Side-chain changes in a minibinder for an Acinetobacter KTSC domain-containing protein

This site on an Acinetobacter KTSC domain-containing protein asks a binder to handle several kinds of chemistry at once. A helical stretch mixes acidic glutamates with proline, glycine and isoleucine, and beside it lie polar loops and a short piece of strand. Whatever covers this surface must make up for the water it displaces from charged and polar groups.

The target sequence is: MNEDLLTLRLAVQNALLGYTTHELRAVYVKISNKIIYLTMIFDGEISEYWSEIAPEIGTEIISHFSNHSIHENFMRKDYPEKLNFPDFICVYKRYEK

The starting design, an 82-residue helical minibinder, is: GLEELLEEMREDAEEAAEEIEEAAEKYRAKVEAILEAGEDVEENLAEAARRFVLHVLLILLNSRNRMNNMVEDYIEEEAARQ

Predicted structure:
């Protein structure tokens, strides 16, 4: 397993502790050309809360890296739309029936 | 060459400064909204300030890490020429 990818997965999971809300469906990550792509998928409107804490989550993640930048992408895909993110790794997924 | 590296780094720093100015504008608007609402003012101002500082830190860390890559690329290119 790539060491950067392992570090990224743990960093993201740790950064999400205490911040997740029920509208957050899933979080996907990948690394490409020294850029960390963090994609967060929401059920419903993306609240001001998430726009306000996004830099905090990004900072916590990127603090583990010296040569990667981070790009955060928030997307709305309401349940029960299927999530299909090839080439990304899922690091968080809420309970869905 | 070196001159090109330093210009690329300068451009990155200028972009980071613009992002910080935008973050500051959002912070000022948040402060104004908190004062107008008048609810839990001390607690909400402290939280807004904390989140603003974290936003600036994110911008700076991204910039630093991009510059690290620029420097590393330059060093590799110089080694290949020698």
């Amino acid at each position: 397993m790539n060491e950067d990818l392992l570090t990224l997965r743990l960093a993201v999971q740790n950064a999400l502790l205490g911040y997740t809300t029920h509208e957050l469906r899933a979080v996907y990550v990948k690394i490409s050309n020294k850029i960390i792509y963090l994609t967060m998928i929401f059920d419903g409107e993306i609240s001001e809360y998430w726009s306000e804490i996004a830099p905090e989550i990004g900072t916590e993640i990127i603090s583990h890296f010296s040569n990667h930048s981070i790009h955060e992408n928030f997307m709305r895909k309401d349940y029960p739309e299927k999530l299909n993110f090839p080439d990304f790794i899922c690091v968080y997924k809420r309970y869905e029936k | 060459g070196l001159e090109e590296l330093l210009e690329e780094m300068r451009e990155d720093a200028e972009e980071a400064a613009e992002e910080i100015e935008e973050a500051a504008e959002k912070y000022r608007a948040k402060v104004e909204a908190i004062l107008e609402a008048g609810e839990d003012v001390e607690e909400n101002l402290a939280e807004a300030a904390r989140r603003f500082v974290l936003h600036v830190l994110l911008i700076l860390l991204n910039s630093r890490n991009r510059m690290n890559n620029m420097v590393e690329d330059y060093i590799e290119e110089e080694a290949a020429r020698q």

The binder meets the target mainly through its second helix. All structures and effects on binding described here come from computation, with no experiment behind them. Each variant is built on the best design so far and compared with it.

The first variant puts arginine in place of the binder's Leu54, and computed binding goes down. Leucine rests against the target's Glu56 and shares a backbone hydrogen bond with its Thr59. A positive charge looks reasonable beside a glutamate, but the variant has no reliable bound structure, so the cause is unclear.

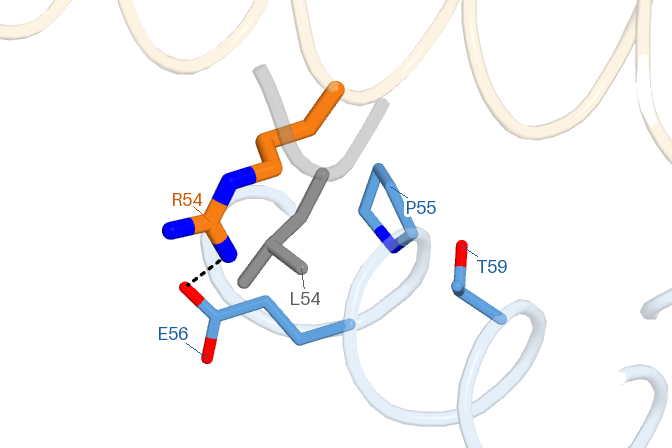
Arginine replacing binder Leu54 near target Pro55, Glu56 and Thr59, with the old side chain gray, the new one orange and target residues blue. Only one of the repeated predictions is pictured each time, with dashes for its possible hydrogen bonds; the discussion ignores those that don't recur across predictions.

With methionine in place of the binder's Leu54, glutamine in place of Asn62 and lysine in place of Asn69, predicted binding is reduced. Originally, Asn62 hydrogen-bonds to the backbone of target Ile70, and Asn69 to target Asn67. The model cannot place this variant with confidence, and the three effects cannot be separated.

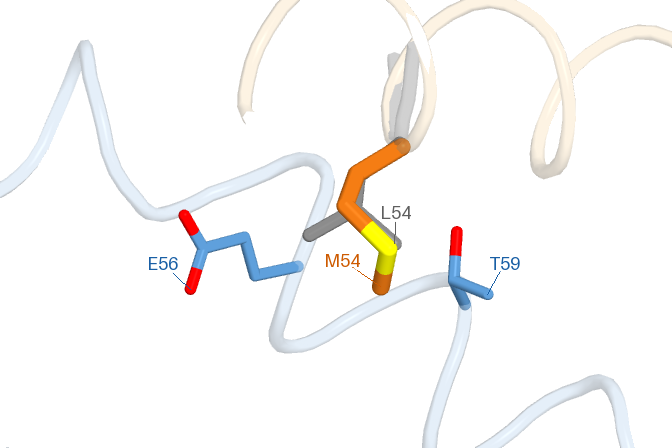
Methionine replacing binder Leu54, with target Glu56 and Thr59.

Phenylalanine in place of the binder's Leu58 leaves predicted binding essentially unchanged. Leucine lies against target Pro55, Gly58 and Thr59, while the larger ring gives up Thr59 and reaches Ile62 and Ile70. Other contacts form, but the hydrogen bonds from binder Arg64 to target Phe65 and from binder Asn69 to target Asn67 disappear. Gains and losses may cancel, and the starting design stays.

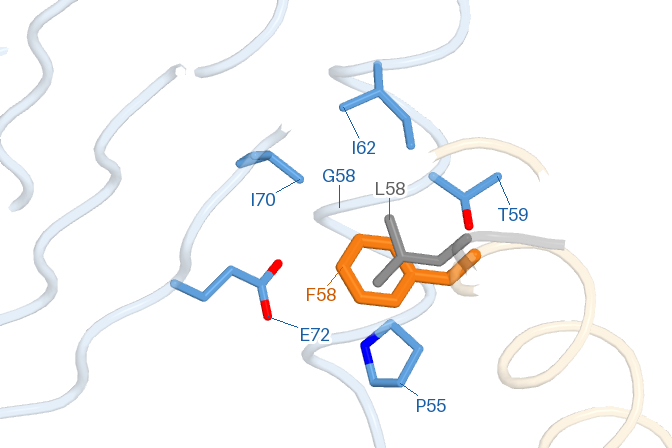
Phenylalanine replacing binder Leu58, with target Pro55, Gly58, Thr59, Ile62 and Ile70.

Methionine in place of the binder's Leu57, isoleucine in place of Leu61 and tryptophan in place of Glu72 are together predicted to impair binding. The leucines had touched target Thr59 and Ile62 respectively, and the glutamate had hydrogen-bonded to target Asn67. No dependable complex emerges to show which change matters.

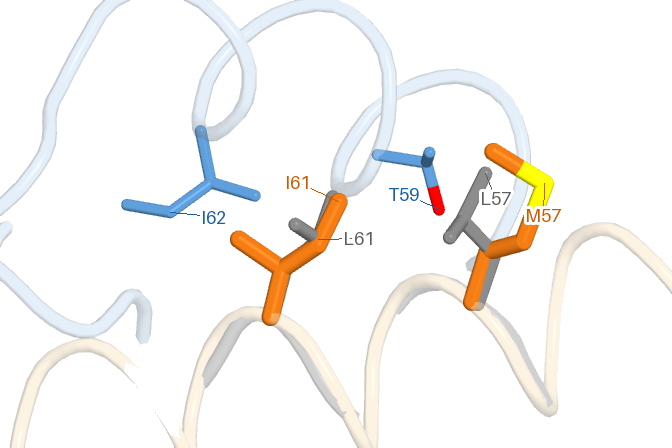
Isoleucine replacing binder Leu61 and methionine replacing Leu57, with target Thr59 and Ile62.

The next variant has leucine in place of the binder's Ile20, isoleucine in place of Arg51 and methionine in place of Leu54, and computed binding goes up. Position 20, in the first helix, has no lasting target contact either way. Ile51 still leans on target Glu52, without arginine's salt bridge. Met54 keeps leucine's contacts and also lies against target Thr59. Elsewhere, binder Arg66 meets target Ser69, while Leu57 leaves target Thr59 and Asn69 loses its hydrogen bonds to target Asn67. Better nonpolar packing may outweigh these losses, though no single mutation can be credited. All three are carried forward.

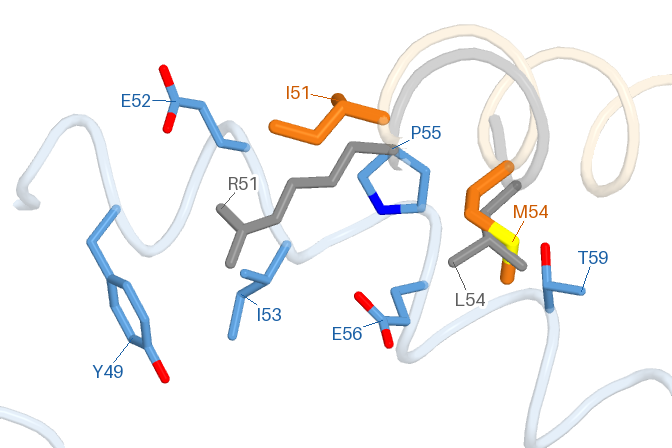
Methionine replacing binder Leu54 and isoleucine replacing Arg51, with target Glu52, Pro55, Glu56 and Thr59.

On this new background, phenylalanine in place of the binder's Leu58 is computed to be favorable. The ring again spans target Pro55, Gly58, Ile62 and Ile70, and glycine's lack of a side chain plausibly gives it room. Binder Asn62 gains contact with target Ile62, and binder Asn68 and Glu72 settle against target Asn67, although positions 54 and 58 let go of target Thr59. The Asn69 hydrogen bonds that this mutation cost earlier are already gone, which may explain the different result. Phe58 is kept, and shows that a mutation's value can depend on its background.

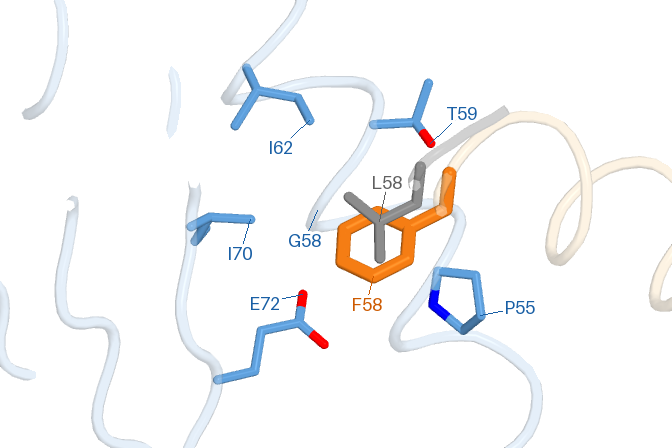
Phenylalanine replacing binder Leu58, among target Pro55, Gly58, Ile62 and Ile70.

With phenylalanine in place of the binder's Arg50 and lysine in place of Arg66, the design is much less likely to bind, by the model. Arg50 had formed a salt bridge with target Glu56, which phenylalanine cannot do, and Arg66 had rested on target Ser69. Without a trustworthy structure, either mutation could be responsible.

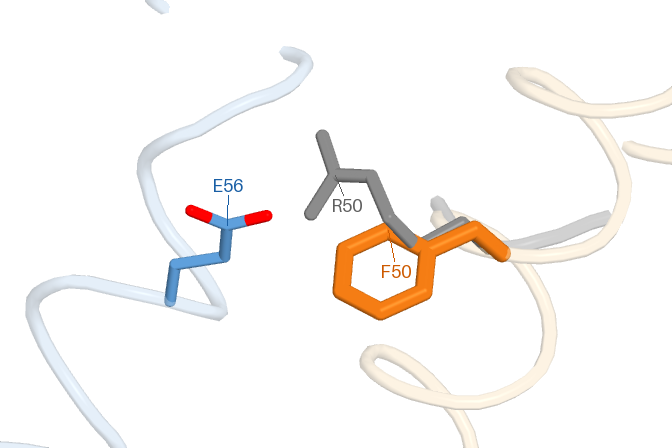
Phenylalanine replacing binder Arg50 near target Glu56, with the variant laid onto the earlier design's pose.

Lysine in place of the binder's Met54, together with lysine in place of Asn69, is predicted to improve binding. Lys54 keeps methionine's contact with target Glu56 and adds a salt bridge to it. Asn69 had only touched target Lys34, whereas the longer Lys69 also lies along target Asn33 and hydrogen-bonds to it. Lysine seems to suit both spots because its carbon chain can pack while its amino group finds a polar partner. Both are kept. The earlier arginine at position 54 was tried on a different background, so charge alone is an uncertain guide.

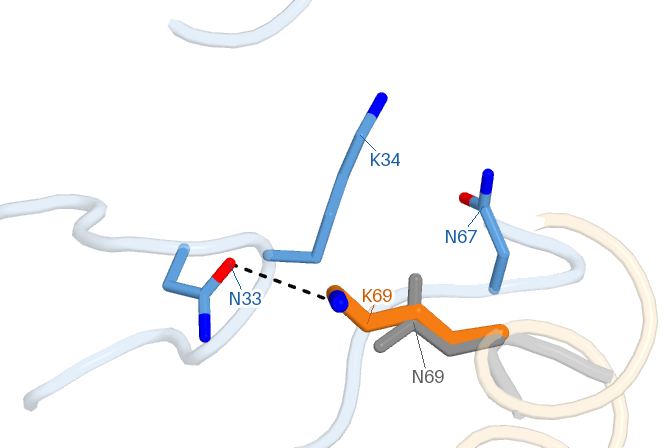
Lysine replacing binder Asn69, with target Asn33, Lys34 and Asn67.

Alanine in place of the binder's Glu72 makes computed binding go down. The glutamate touches target Asn67 and hydrogen-bonds to it, while alanine makes no steady contact. The salt bridge from binder Lys54 also disappears, suggesting that this outlying residue helps hold the whole helix in position.

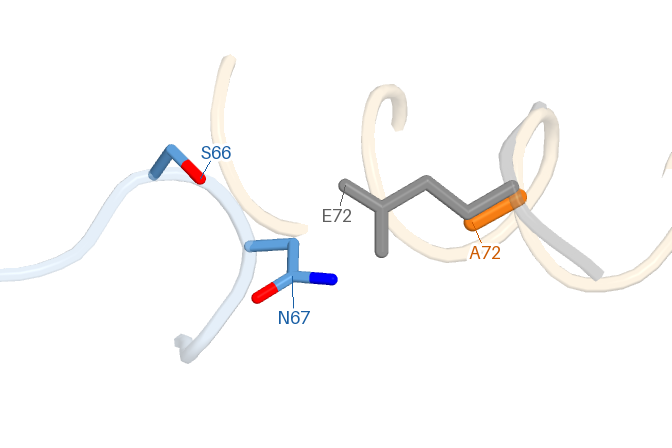
Alanine replacing binder Glu72, with target Ser66 and Asn67.

When the binder takes arginine in place of Lys30, leucine in place of Ile51 and lysine in place of Leu61, predicted binding is greatly reduced. Position 30 switches its salt bridge from target Glu48 to Glu52, and position 51 stays against target Glu52. Leu61 had covered target Thr59, Ile62 and Ser63, but lysine retains only Thr59. Losing that nonpolar cover is a likely cause, though it is not tested alone.

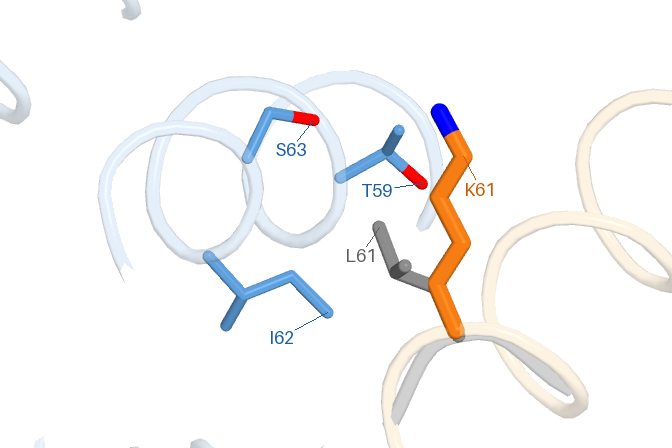
Lysine replacing binder Leu61, with target Thr59, Ile62 and Ser63.

Glutamate in place of the binder's Leu61, tyrosine in place of Asn68 and asparagine in place of Lys69 send computed binding sharply down. Glu61 only grazes target Thr59 and Ile62. Tyr68 still touches target Asn67 but lacks asparagine's hydrogen bond to the Ser66 backbone, and Asn69 no longer reaches target Asn33. Binder Asn65 also loses its bond to the backbone of target Ile62. With losses at every mutated position, the blame cannot be apportioned.

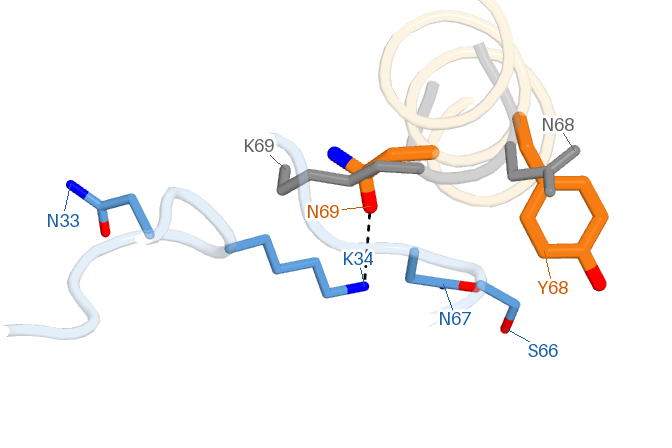
Asparagine replacing binder Lys69 and tyrosine replacing Asn68, with target Asn33, Lys34, Ser66 and Asn67.

Valine in place of the binder's Phe58, paired with methionine in place of Lys69, is computed to be strongly unfavorable. Valine is probably too short to span the ring's patch, and methionine lacks the amino group that bonds to target Asn33. These remain chemical inferences, since the model finds no convincing bound arrangement.

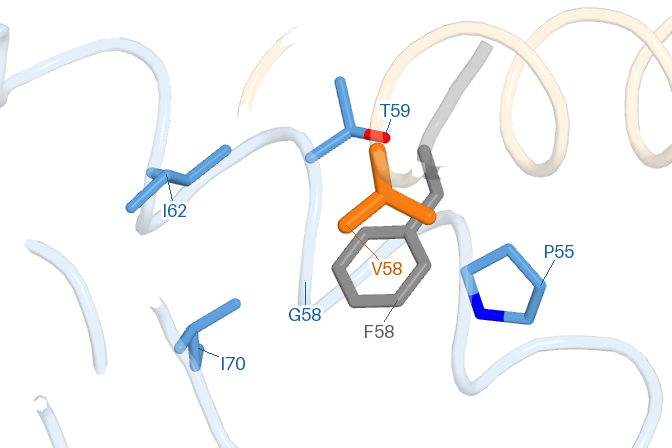
Valine replacing binder Phe58, with target Pro55, Gly58, Ile62 and Ile70.

With only isoleucine in place of the binder's Phe58, predicted binding is greatly reduced. Isoleucine touches target Pro55, Gly58 and Ile62 but falls short of Ile70. Nearby, binder His55 loses target Pro55, and binder Asn62 and Asn65 lose their hold on target Ile62. Being hydrophobic appears insufficient here, as the ring's size and shape seem to support its neighbors' contacts too.

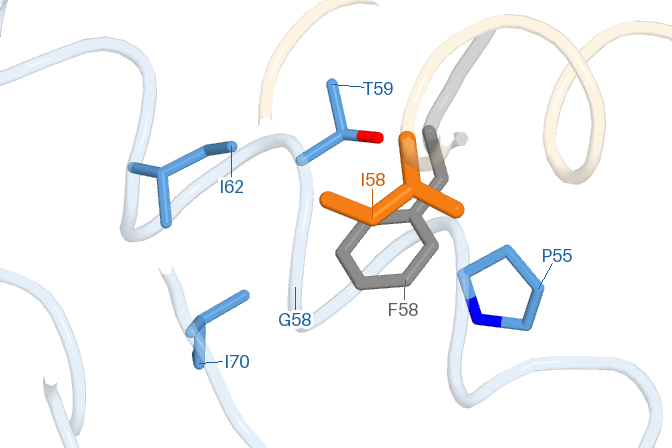
Isoleucine replacing binder Phe58, with target Pro55, Gly58, Ile62 and Ile70.

A variant with arginine in place of the binder's Lys30 and methionine in place of Asn62 is far less likely to bind, by the model. Lys30 had paired with target Glu48. Asn62 had nestled against target Ile62 and Ser69 and bonded to the Ile70 backbone, a polar role that methionine's side chain is ill suited to fill. The variant's placement is too uncertain to confirm this explanation.

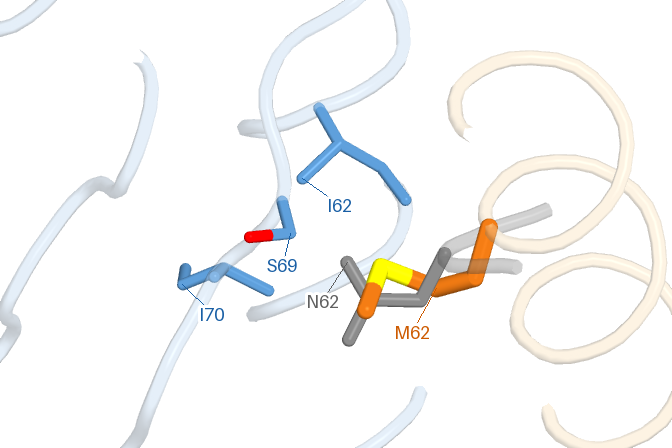
Methionine replacing binder Asn62, with target Ile62, Ser69 and Ile70.

Glutamate in place of the binder's Lys54, isoleucine in place of Leu61 and leucine in place of Arg64 are predicted to impair binding severely. Glu54 would face target Glu56 with a like charge, so repulsion is plausible. Position 61 also changes shape beside target Ile62, while Arg64 had only brushed target Phe65 and Ser66. No reliable structure distinguishes these effects.

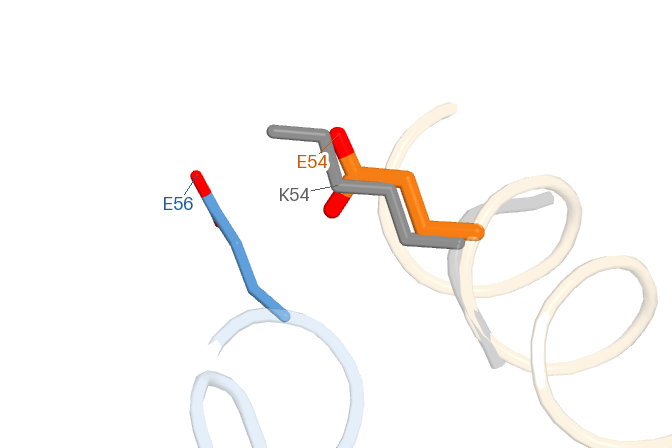
Glutamate replacing binder Lys54 near target Glu56, with the variant laid onto the earlier design's pose.

Asparagine in place of the binder's Lys69, this time alone, makes computed binding go down steeply. The shorter side chain touches target Lys34 but loses both the packing and the hydrogen bond with Asn33. The salt bridge from binder Lys54 goes as well. This isolated change supports a contribution from Lys69 to the earlier gain of the lysine pair.

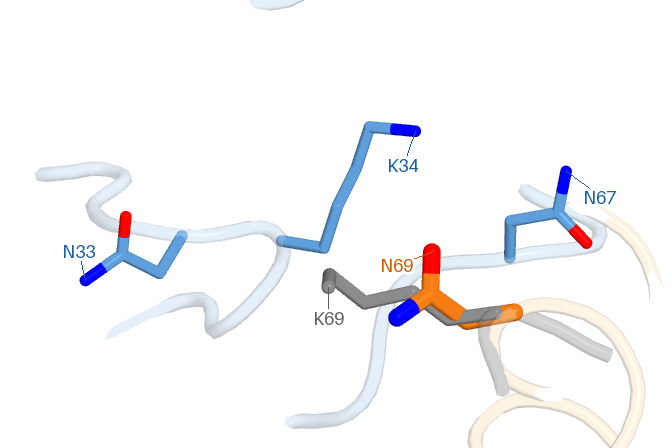
Asparagine replacing binder Lys69, with target Asn33, Lys34 and Asn67.

Leucine in place of the binder's Phe58 and threonine in place of Lys69 are together computed to be very unfavorable. Leucine covers only target Pro55 and Gly58, abandoning Ile62 and Ile70. Threonine keeps target Lys34 and bonds to the Asn67 backbone, but misses Asn33. Contacts from binder Asn62, Asn65 and Asn68 are also lost, so the new hydrogen bond apparently cannot compensate for shortening both side chains.

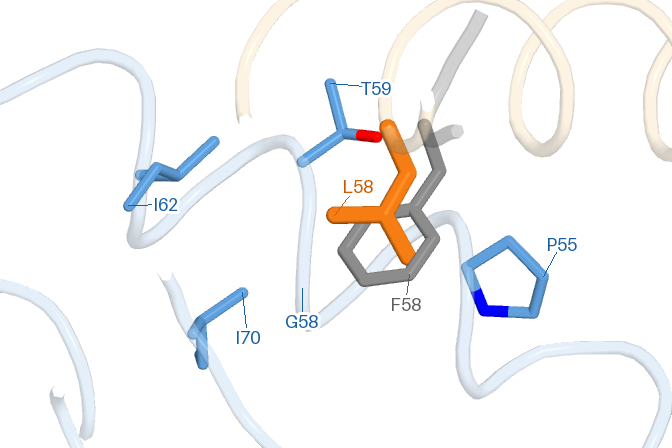
Leucine replacing binder Phe58, with target Pro55, Gly58, Ile62 and Ile70.

With arginine in place of the binder's His55, predicted binding is about the same. Both residues lie against target Pro55, and arginine adds a hydrogen bond to the backbone of target Ser51. The cost of ordering a flexible side chain may offset that bond. His55 stays.

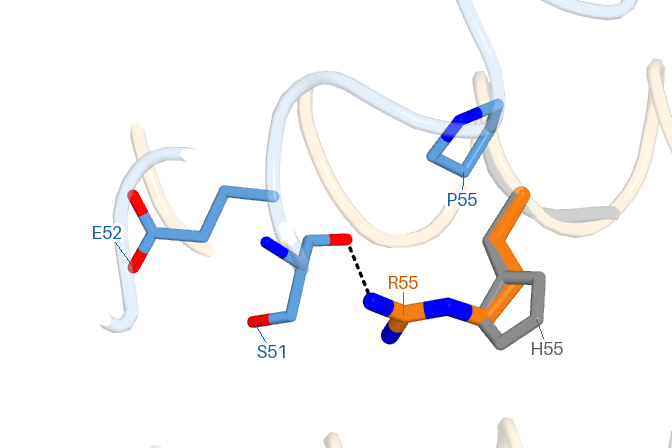
Arginine replacing binder His55, with target Ser51, Glu52 and Pro55.

The best design overall carries Leu20, Ile51, Lys54, Phe58 and Lys69. Its predicted binding is far better than that of the starting design, and its interface is modelled with confidence.

Its sequence is: GLEELLEEMREDAEEAAEELEEAAEKYRAKVEAILEAGEDVEENLAEAARIFVKHVLFILLNSRNRMNKMVEDYIEEEAARQ

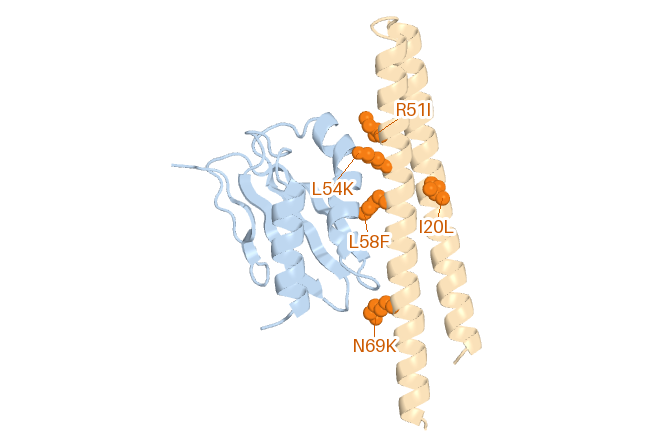
The final complex, with the target pale blue, the binder pale orange and side chains that differ from the start as orange spheres.

For this target, the predictions favor an aromatic center with polar anchors on either side. The clearest evidence is for phenylalanine at binder position 58, spanning target Pro55, Gly58, Ile62 and Ile70, lysine at 69, reaching target Asn33, and glutamate at 72, bonding to target Asn67. Shorter side chains at these positions lower predicted binding.

The remaining preferences rest on combined mutations and modelled contacts. They favor lysine at binder position 54 opposite target Glu56, leucine at 61 over target Ile62, and asparagines at 62, 65 and 68 to hydrogen-bond with the target's backbone. Binder Lys30 pairs with target Glu48, Ile51 covers target Glu52, and position 55 accepts histidine or arginine. The predictions argue against arginine or glutamate at 54, charge at 61, and replacing Asn62 or the Arg50 and Arg66 pair, although most of these changes were only tried alongside others.